User: The target is a winged helix-turn-helix DNA-binding domain-containing protein from Cyanobacteriota.

Target sequence: MHPQPTNDTAPQGDAEERDQRSWKRAERAVCSLPYRRTFYGLVSDQAISSAGFCQRTDLDRLFRGRVAAPDSVENDWIWLIRLGVLRREVDGQGLTERVRLTPMGRQLLATWPAEIPTATPLQRLQHWVSRYRPRR

Starting nanobody, numbered sequentially along the chain: QVQLQESGGGLVQAGGSLRLSCAASGSTLSMNPTTWYRQAPGKQREWVATMIPRIGSKYASSVEGRFTLSRDNAKNTVYLQMNSLKPEDTAVYYCNLGDLVRQYWGQGTQVTVSS

Folding the sequences together gives this model.
Amino acid sequence: MHPQPTNDTAPQGDAEERDQRSWKRAERAVCSLPYRRTFYGLVSDQAISSAGFCQRTDLDRLFRGRVAAPDSVENDWIWLIRLGVLRREVDGQGLTERVRLTPMGRQLLATWPAEIPTATPLQRLQHWVSRYRPRR
Amino acid sequence: QVQLQESGGGLVQAGGSLRLSCAASGSTLSMNPTTWYRQAPGKQREWVATMIPRIGSKYASSVEGRFTLSRDNAKNTVYLQMNSLKPEDTAVYYCNLGDLVRQYWGQGTQVTVSS
């Protein structure tokens, strides 16, 4: 029962496999969505709402999409929350509409030395299927 | 402040092995991704391998199966074991410690593989 301290890797268990699958989904999403690295830097430092984001005068620095519609942005962020990249900020009255970057999101962004890589066509398809798959 | 020191480079014949080390000071490697890059003369810096704590390691197709990442947390060091070396592996190898805001680089270690 007592693992020996040698290298950082022990045989993978179910929890590590789930972490790896969650990581892959988050990676595909971050690479497929129109938010730039600077956006993730911003939400690492401060909490913002999707409505506030869309009203920013520096939006081109944070977002590479053509239109930042609040409902579309909110849907993107809800998906990123489900993937563990973002979380809602909590204040004295409970959960707010504002989001922050999670530790997992920070680690993911840290794997790239510069801008977020452009998703491959396969990654974009896998992201779309994972996100929008019909459910009945 | 974070500093990285690569070591373990040298001259080796094709088919041989080397183990590169990336030792960190001023920060622990246990939380941040550690990446090896390499740059041959006249070429752009190329990604080699990344260790992502608790998630796993990824390798470029050109080195997969021959190179292996490992880590010693007590020594705050990441290792790149390079086996079955080819002349095409000749390059300066750089260690990178990833962070959301800032990237940390070592000064590099030369690997030369003679035919």

Model: All structures here are computed, and each edit's effect is inferred from the predicted interface rather than measured.

User: What does Ile52→Ala + Pro53→Arg do in the nanobody's CDR2?

Model: It brings a large predicted loss, with no reliable pose. In the starting design, Ile52 rests against target Trp23, Gln107 and Thr111, and Pro53 forms a backbone hydrogen bond with Gln107. Alanine probably underfills that space and arginine may loosen the loop, but their effects cannot be separated.

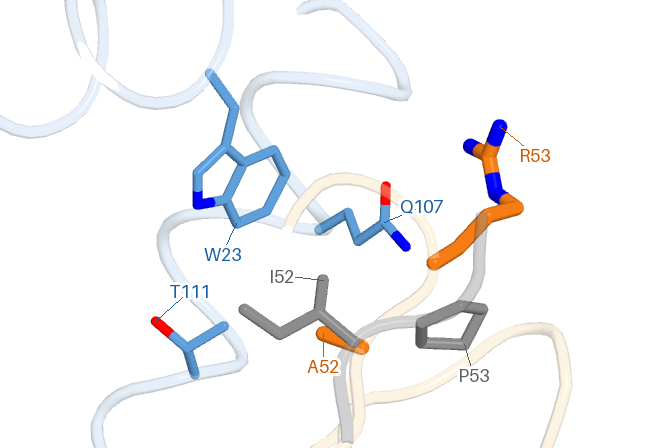
Ile52→Ala + Pro53→Arg on the earlier pose near Trp23, Gln107 and Thr111, with old side chains gray, new ones orange and target residues blue. Throughout, dashed lines are the polar contacts of just the one model drawn; the discussion ignores those that don't recur across predictions.

User: What about Ile55→Phe in CDR2 + Leu100→Trp in CDR3?

Model: The modelled interface deteriorates sharply, and the nanobody's placement becomes uncertain. Ile55 normally lies against target Asp19 and Trp23, and Leu100 against target Gly41, Arg106 and Leu109. Either aromatic ring could be too bulky for its site.

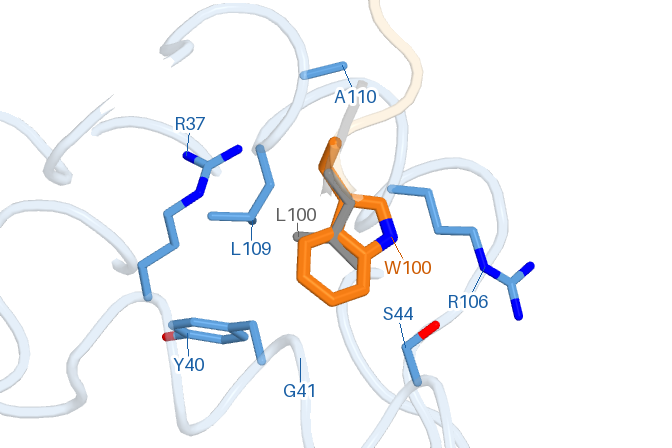
Leu100→Trp among target Arg37, Tyr40, Gly41, Arg106 and Leu109.

User: The next step is Met31→Leu + Pro53→Thr + Leu100→Ile + Gln103→Asn.

Model: The predicted effect is strongly negative, again without a dependable pose. Met31 in CDR1 only grazes the target, but Pro53 and Leu100 make backbone hydrogen bonds to it, and Gln103 in CDR3 bonds to the backbone of target Trp112. Altered branching at 100 or shorter reach at 103 might matter, though no edit is isolated.

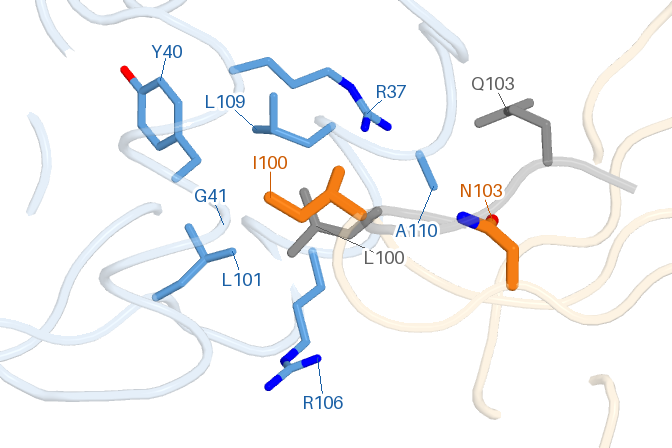
Leu100→Ile + Gln103→Asn, with target Arg37, Tyr40, Arg106 and Leu109.

User: And Leu29→Ser + Met31→Ser + Arg54→Gln + Gly56→Ser, across CDR1 and CDR2?

Model: This gives a predicted gain and becomes the working design. Ser31 makes a backbone hydrogen bond to target Gln107, perhaps because a small side chain lets the loop approach, and the nanobody's Leu100 adds packing on target Tyr40. Gln54 and Ser56 only brush the target's helix at Glu16, Asp19 and Gln20, while position 29 still makes no lasting contact. The credit belongs to the set.

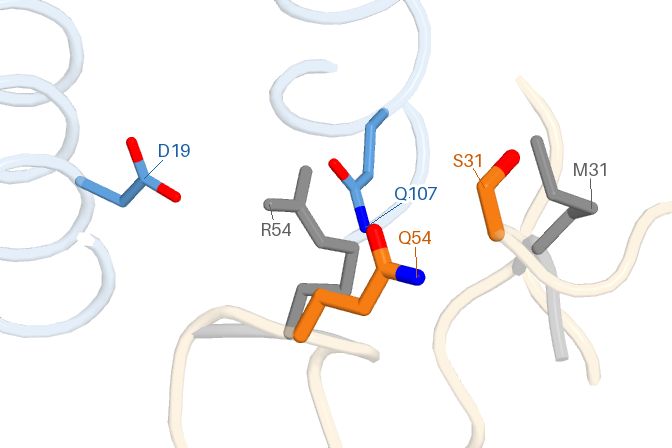
Arg54→Gln + Met31→Ser beside target Asp19 and Gln107.

User: How does Ile55→Phe + Leu100→Met fare on that design?

Model: The predicted loss is large, and the pose shifts. Phe55 leaves target Asp19, Gln20 and Trp23 for Met104. Met100 stays near target Tyr40 and Leu109 but loses Arg106 and the backbone bond to Arg37. The salt bridge from nanobody Lys58 to target Glu27 also breaks, suggesting that staying hydrophobic is not enough to hold the pose.

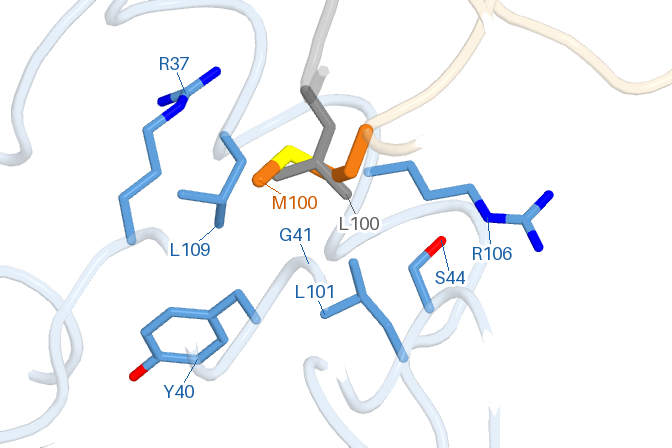
Leu100→Met among target Arg37, Tyr40, Gly41, Ser44 and Leu109.

User: What happens with Leu100→Tyr alone?

Model: The modelled interface deteriorates greatly, and no convincing pose emerges. Leucine fits among target Tyr40, Gly41, Arg106 and Leu109, where helices meet. Tyrosine's longer, rigid ring and polar hydroxyl probably suit that space poorly.

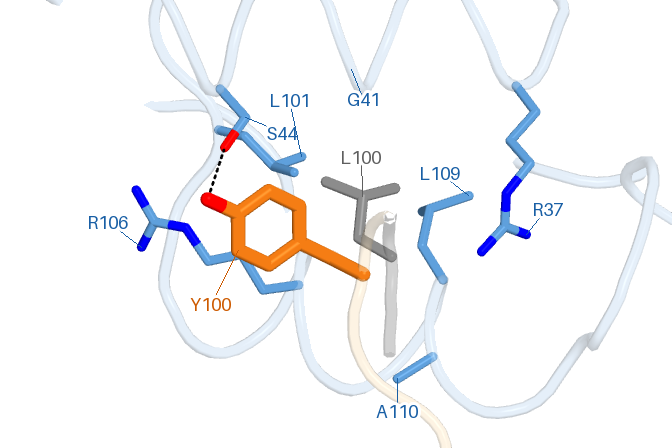
Leu100→Tyr near target Arg37, Gly41, Arg106 and Leu109.

User: What follows from Ser31→Lys + Ile52→Leu + Ile55→Glu + Asp99→Pro?

Model: The predicted effect is negative, and the nanobody settles differently. Leu52 and Glu55 both leave target Trp23 and touch target Pro103. Lys31 loses the bond to target Gln107, while Pro99 in CDR3 gives up aspartate's salt bridge to target Arg106 and backbone bond to Arg37. New contacts from nanobody Tyr37, Trp47 and Thr50 around target Ala110 and Thr111 apparently do not compensate.

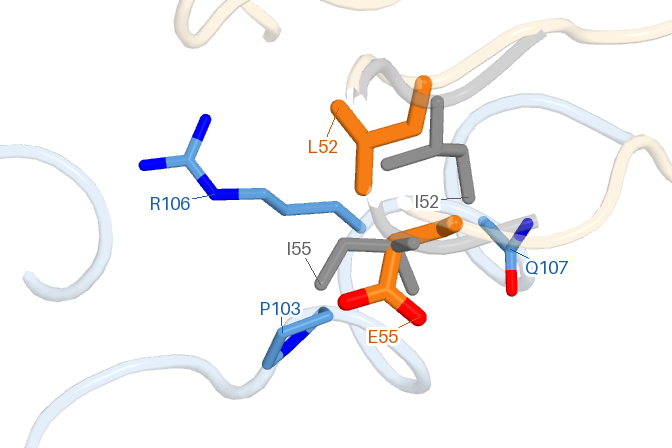
Ile52→Leu + Ile55→Glu near target Pro103, Arg106 and Gln107, with the old binder laid onto the new pose.

User: What about Pro33→Ile in CDR1 + Ile52→Pro?

Model: A large predicted loss results, with the pose unresolved. Pro33 and Ile52 both lean on target Thr111, with Pro33 also covering Ala110. Removing one proline and introducing another changes backbone constraints in both loops, which may disrupt their shared surface.

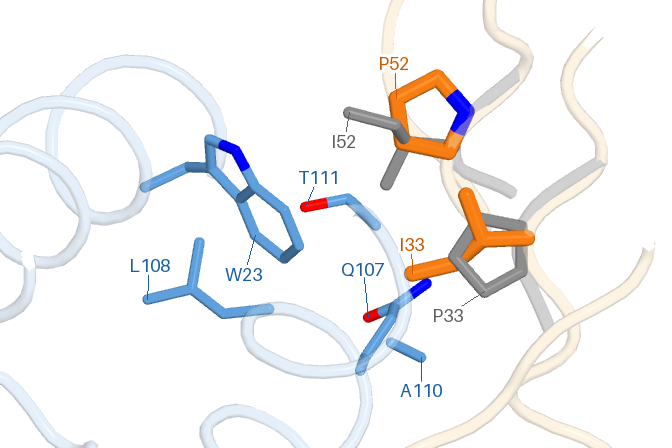
Pro33→Ile + Ile52→Pro on the earlier pose, near target Trp23, Gln107, Ala110 and Thr111.

User: And Leu100→Phe + Gln103→Asn?

Model: The modelled interface deteriorates. Phe100 keeps leucine's contacts and extends to target Leu101 and Ala110, while Asn103 keeps the packing on target Pro113 and adds a hydrogen bond to its backbone. These contacts do not explain the loss, and touching more residues need not mean a better fit.

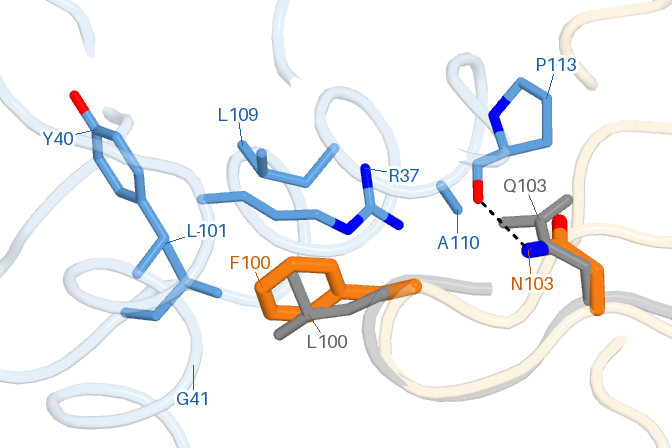
Leu100→Phe + Gln103→Asn, with target Tyr40, Leu101, Leu109, Ala110 and Pro113.

User: What does Ser31→Thr + Asp99→Phe do?

Model: Its predicted effect is strongly negative, leaving no trustworthy pose. Phenylalanine cannot replace Asp99's charge pairing with target Arg106, a plausible cause. Threonine's extra methyl could also disturb the backbone bond from position 31 to target Gln107.

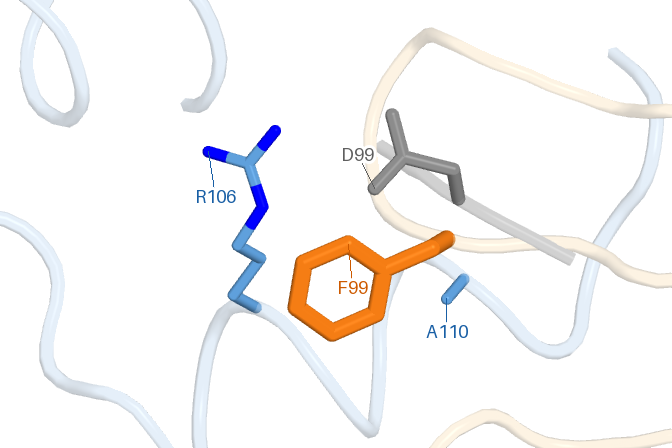
Asp99→Phe on the earlier pose, beside target Arg106 and Ala110.

User: How about Ile52→His by itself?

Model: That is a large predicted loss, and the nanobody finds no clear placement. Isoleucine offers a branched, nonpolar surface to target Trp23, Gln107 and Thr111. A flat, polar histidine probably cannot reproduce that packing.

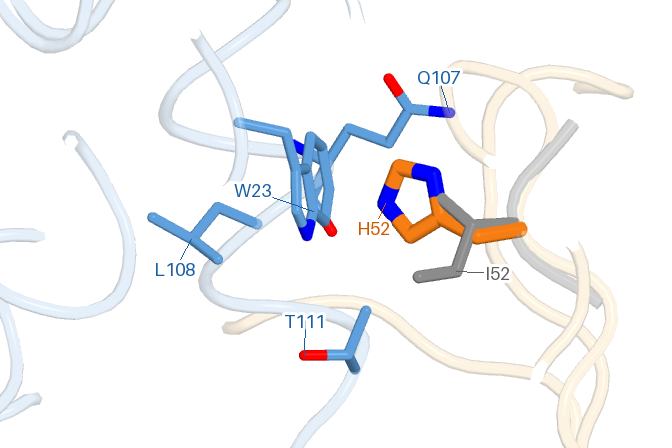
Ile52→His on the earlier pose, among target Trp23, Gln107, Leu108 and Thr111.

User: What comes of Met51→Phe + Gln54→Arg in CDR2?

Model: The modelled interface improves, and both edits enter the working design, restoring the original arginine. Gln54 only skims target Glu16 and Asp19, and neither new residue holds a consistent target contact here, so the contacts leave the gain unexplained. Phe51 might support the loop, or Arg54 might favor the acidic surface nearby.

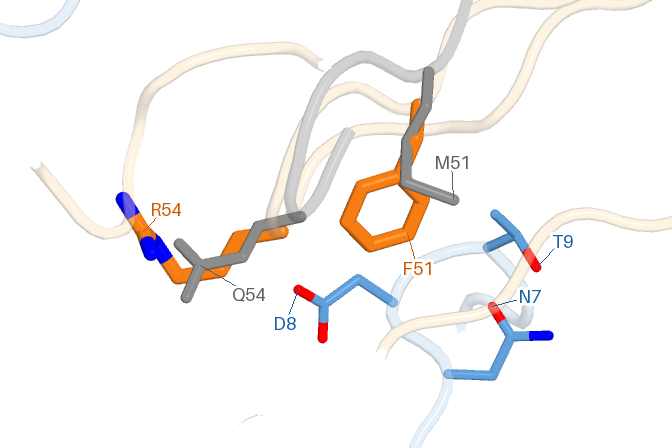
Gln54→Arg + Met51→Phe, with target Asn7, Asp8 and Thr9.

User: And Asp99→Ser + Leu100→Phe?

Model: Together they cause a large predicted loss. Phe100 retains leucine's contacts and also reaches target Ser44 and Leu101. Ser99, however, loses the salt bridge to target Arg106 and the backbone bond to Arg37. The missing charge is a likely contributor, although phenylalanine was also part of an earlier loss.

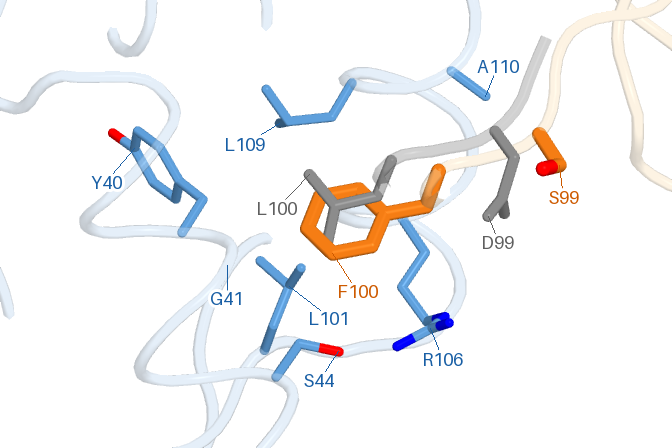
Leu100→Phe + Asp99→Ser among target Tyr40, Ser44, Leu101, Arg106 and Leu109.

User: What about Pro33→Thr + Phe51→Met + Ile52→Val + Ser56→Gly?

Model: The modelled interface deteriorates severely, with no credible pose. Thr33 and Val52 alter the pair that covers target Thr111, and the shorter valine may reach target Trp23 poorly. The other edits undo earlier changes at positions without persistent target contacts, and the blame cannot be divided.

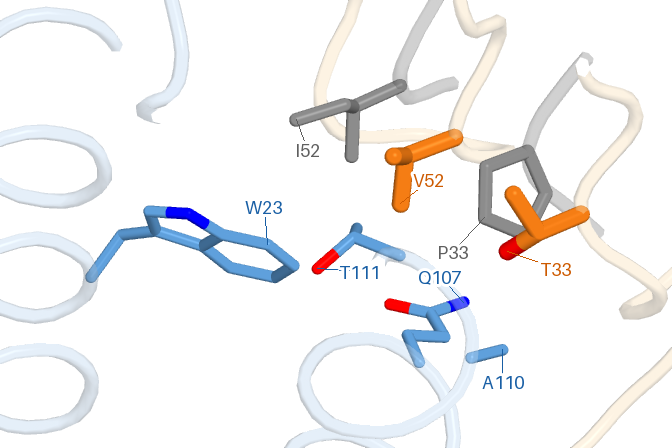
Ile52→Val + Pro33→Thr near target Trp23, Gln107, Ala110 and Thr111.

User: What does Arg102→Glu do in CDR3?

Model: The predicted effect is positive, so Glu102 joins the working design. Neither side chain keeps a contact with the target. The charge reversal might suit a loop that binds near target Arg37 and Arg106, or change the loop's shape, but no direct interaction accounts for the gain.

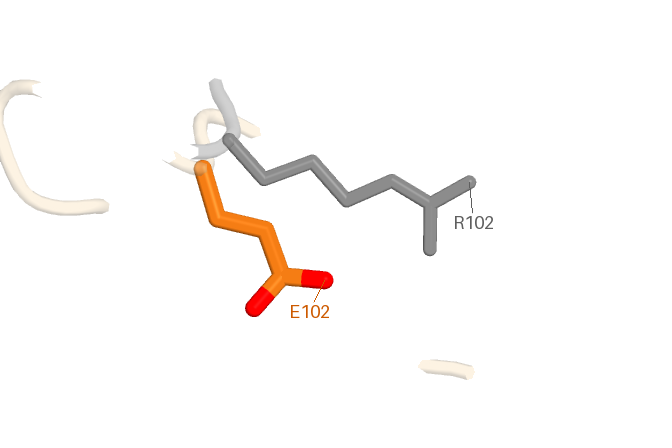
Arg102→Glu with the old binder laid onto the new pose and no target residue close enough to draw.

User: And Asp99→Ser alone?

Model: The predicted loss is large, and the pose moves. Asp99 lies against target Arg106 and Gln107 and forms a salt bridge with Arg106, whereas Ser99 makes only a backbone bond to target Arg37. The nanobody's Asn32 loses its bond to target Gln107, and although Ser31 gains one, the design does not recover. This single edit suggests that the negative charge helps anchor CDR3.

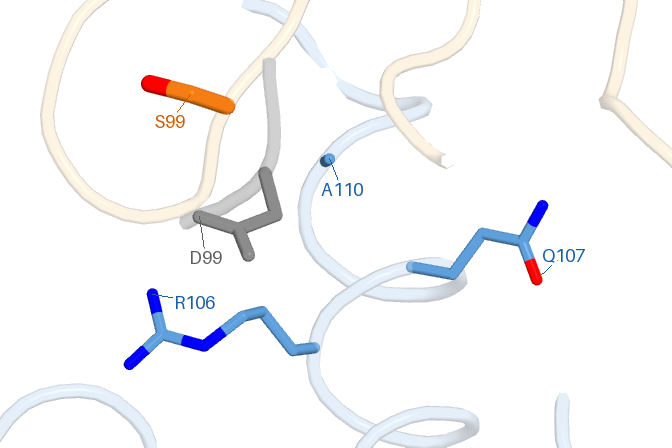
Asp99→Ser beside target Arg106, Gln107 and Ala110.

User: Which design is best overall, and what does this target want?

Model: The best is the working design carrying Leu29→Ser + Met31→Ser + Met51→Phe + Gly56→Ser + Arg102→Glu, a large predicted gain over the start with a confidently modelled interface.

Final sequence: QVQLQESGGGLVQAGGSLRLSCAASGSTSSSNPTTWYRQAPGKQREWVATFIPRISSKYASSVEGRFTLSRDNAKNTVYLQMNSLKPEDTAVYYCNLGDLVEQYWGQGTQVTVSS

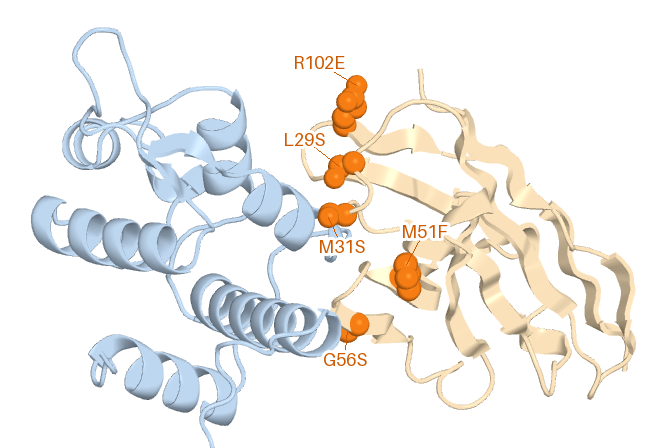
The whole final complex, with the target pale blue, the binder pale orange and side chains that differ from the start as orange spheres.

In CDR3, the predictions favor an acidic Asp99 paired with target Arg106 and a medium-sized aliphatic Leu100 against target Tyr40, Arg106 and Leu109. The nanobody's Val101 adds packing on that same arginine.

In CDR2, they favor branched, nonpolar Ile52 and Ile55 against target Trp23. Positive side chains complement that helix's acids, with nanobody Arg54 pairing with target Asp19 in the final model and Lys58 with target Glu27. In CDR1, polar Asn32 bonds to target Gln107 and compact Pro33 covers Gln107 and Thr111, while framework Tyr37 rests on target Pro113.

The predictions argue against removing the charge at nanobody position 99 or placing aromatic rings at 52 or 100. Every variant replacing Pro33, Ile52, Pro53, Ile55 or Leu100 fares worse, though most carry several edits. The predicted gains come from keeping these anchors and adjusting the loop positions around them.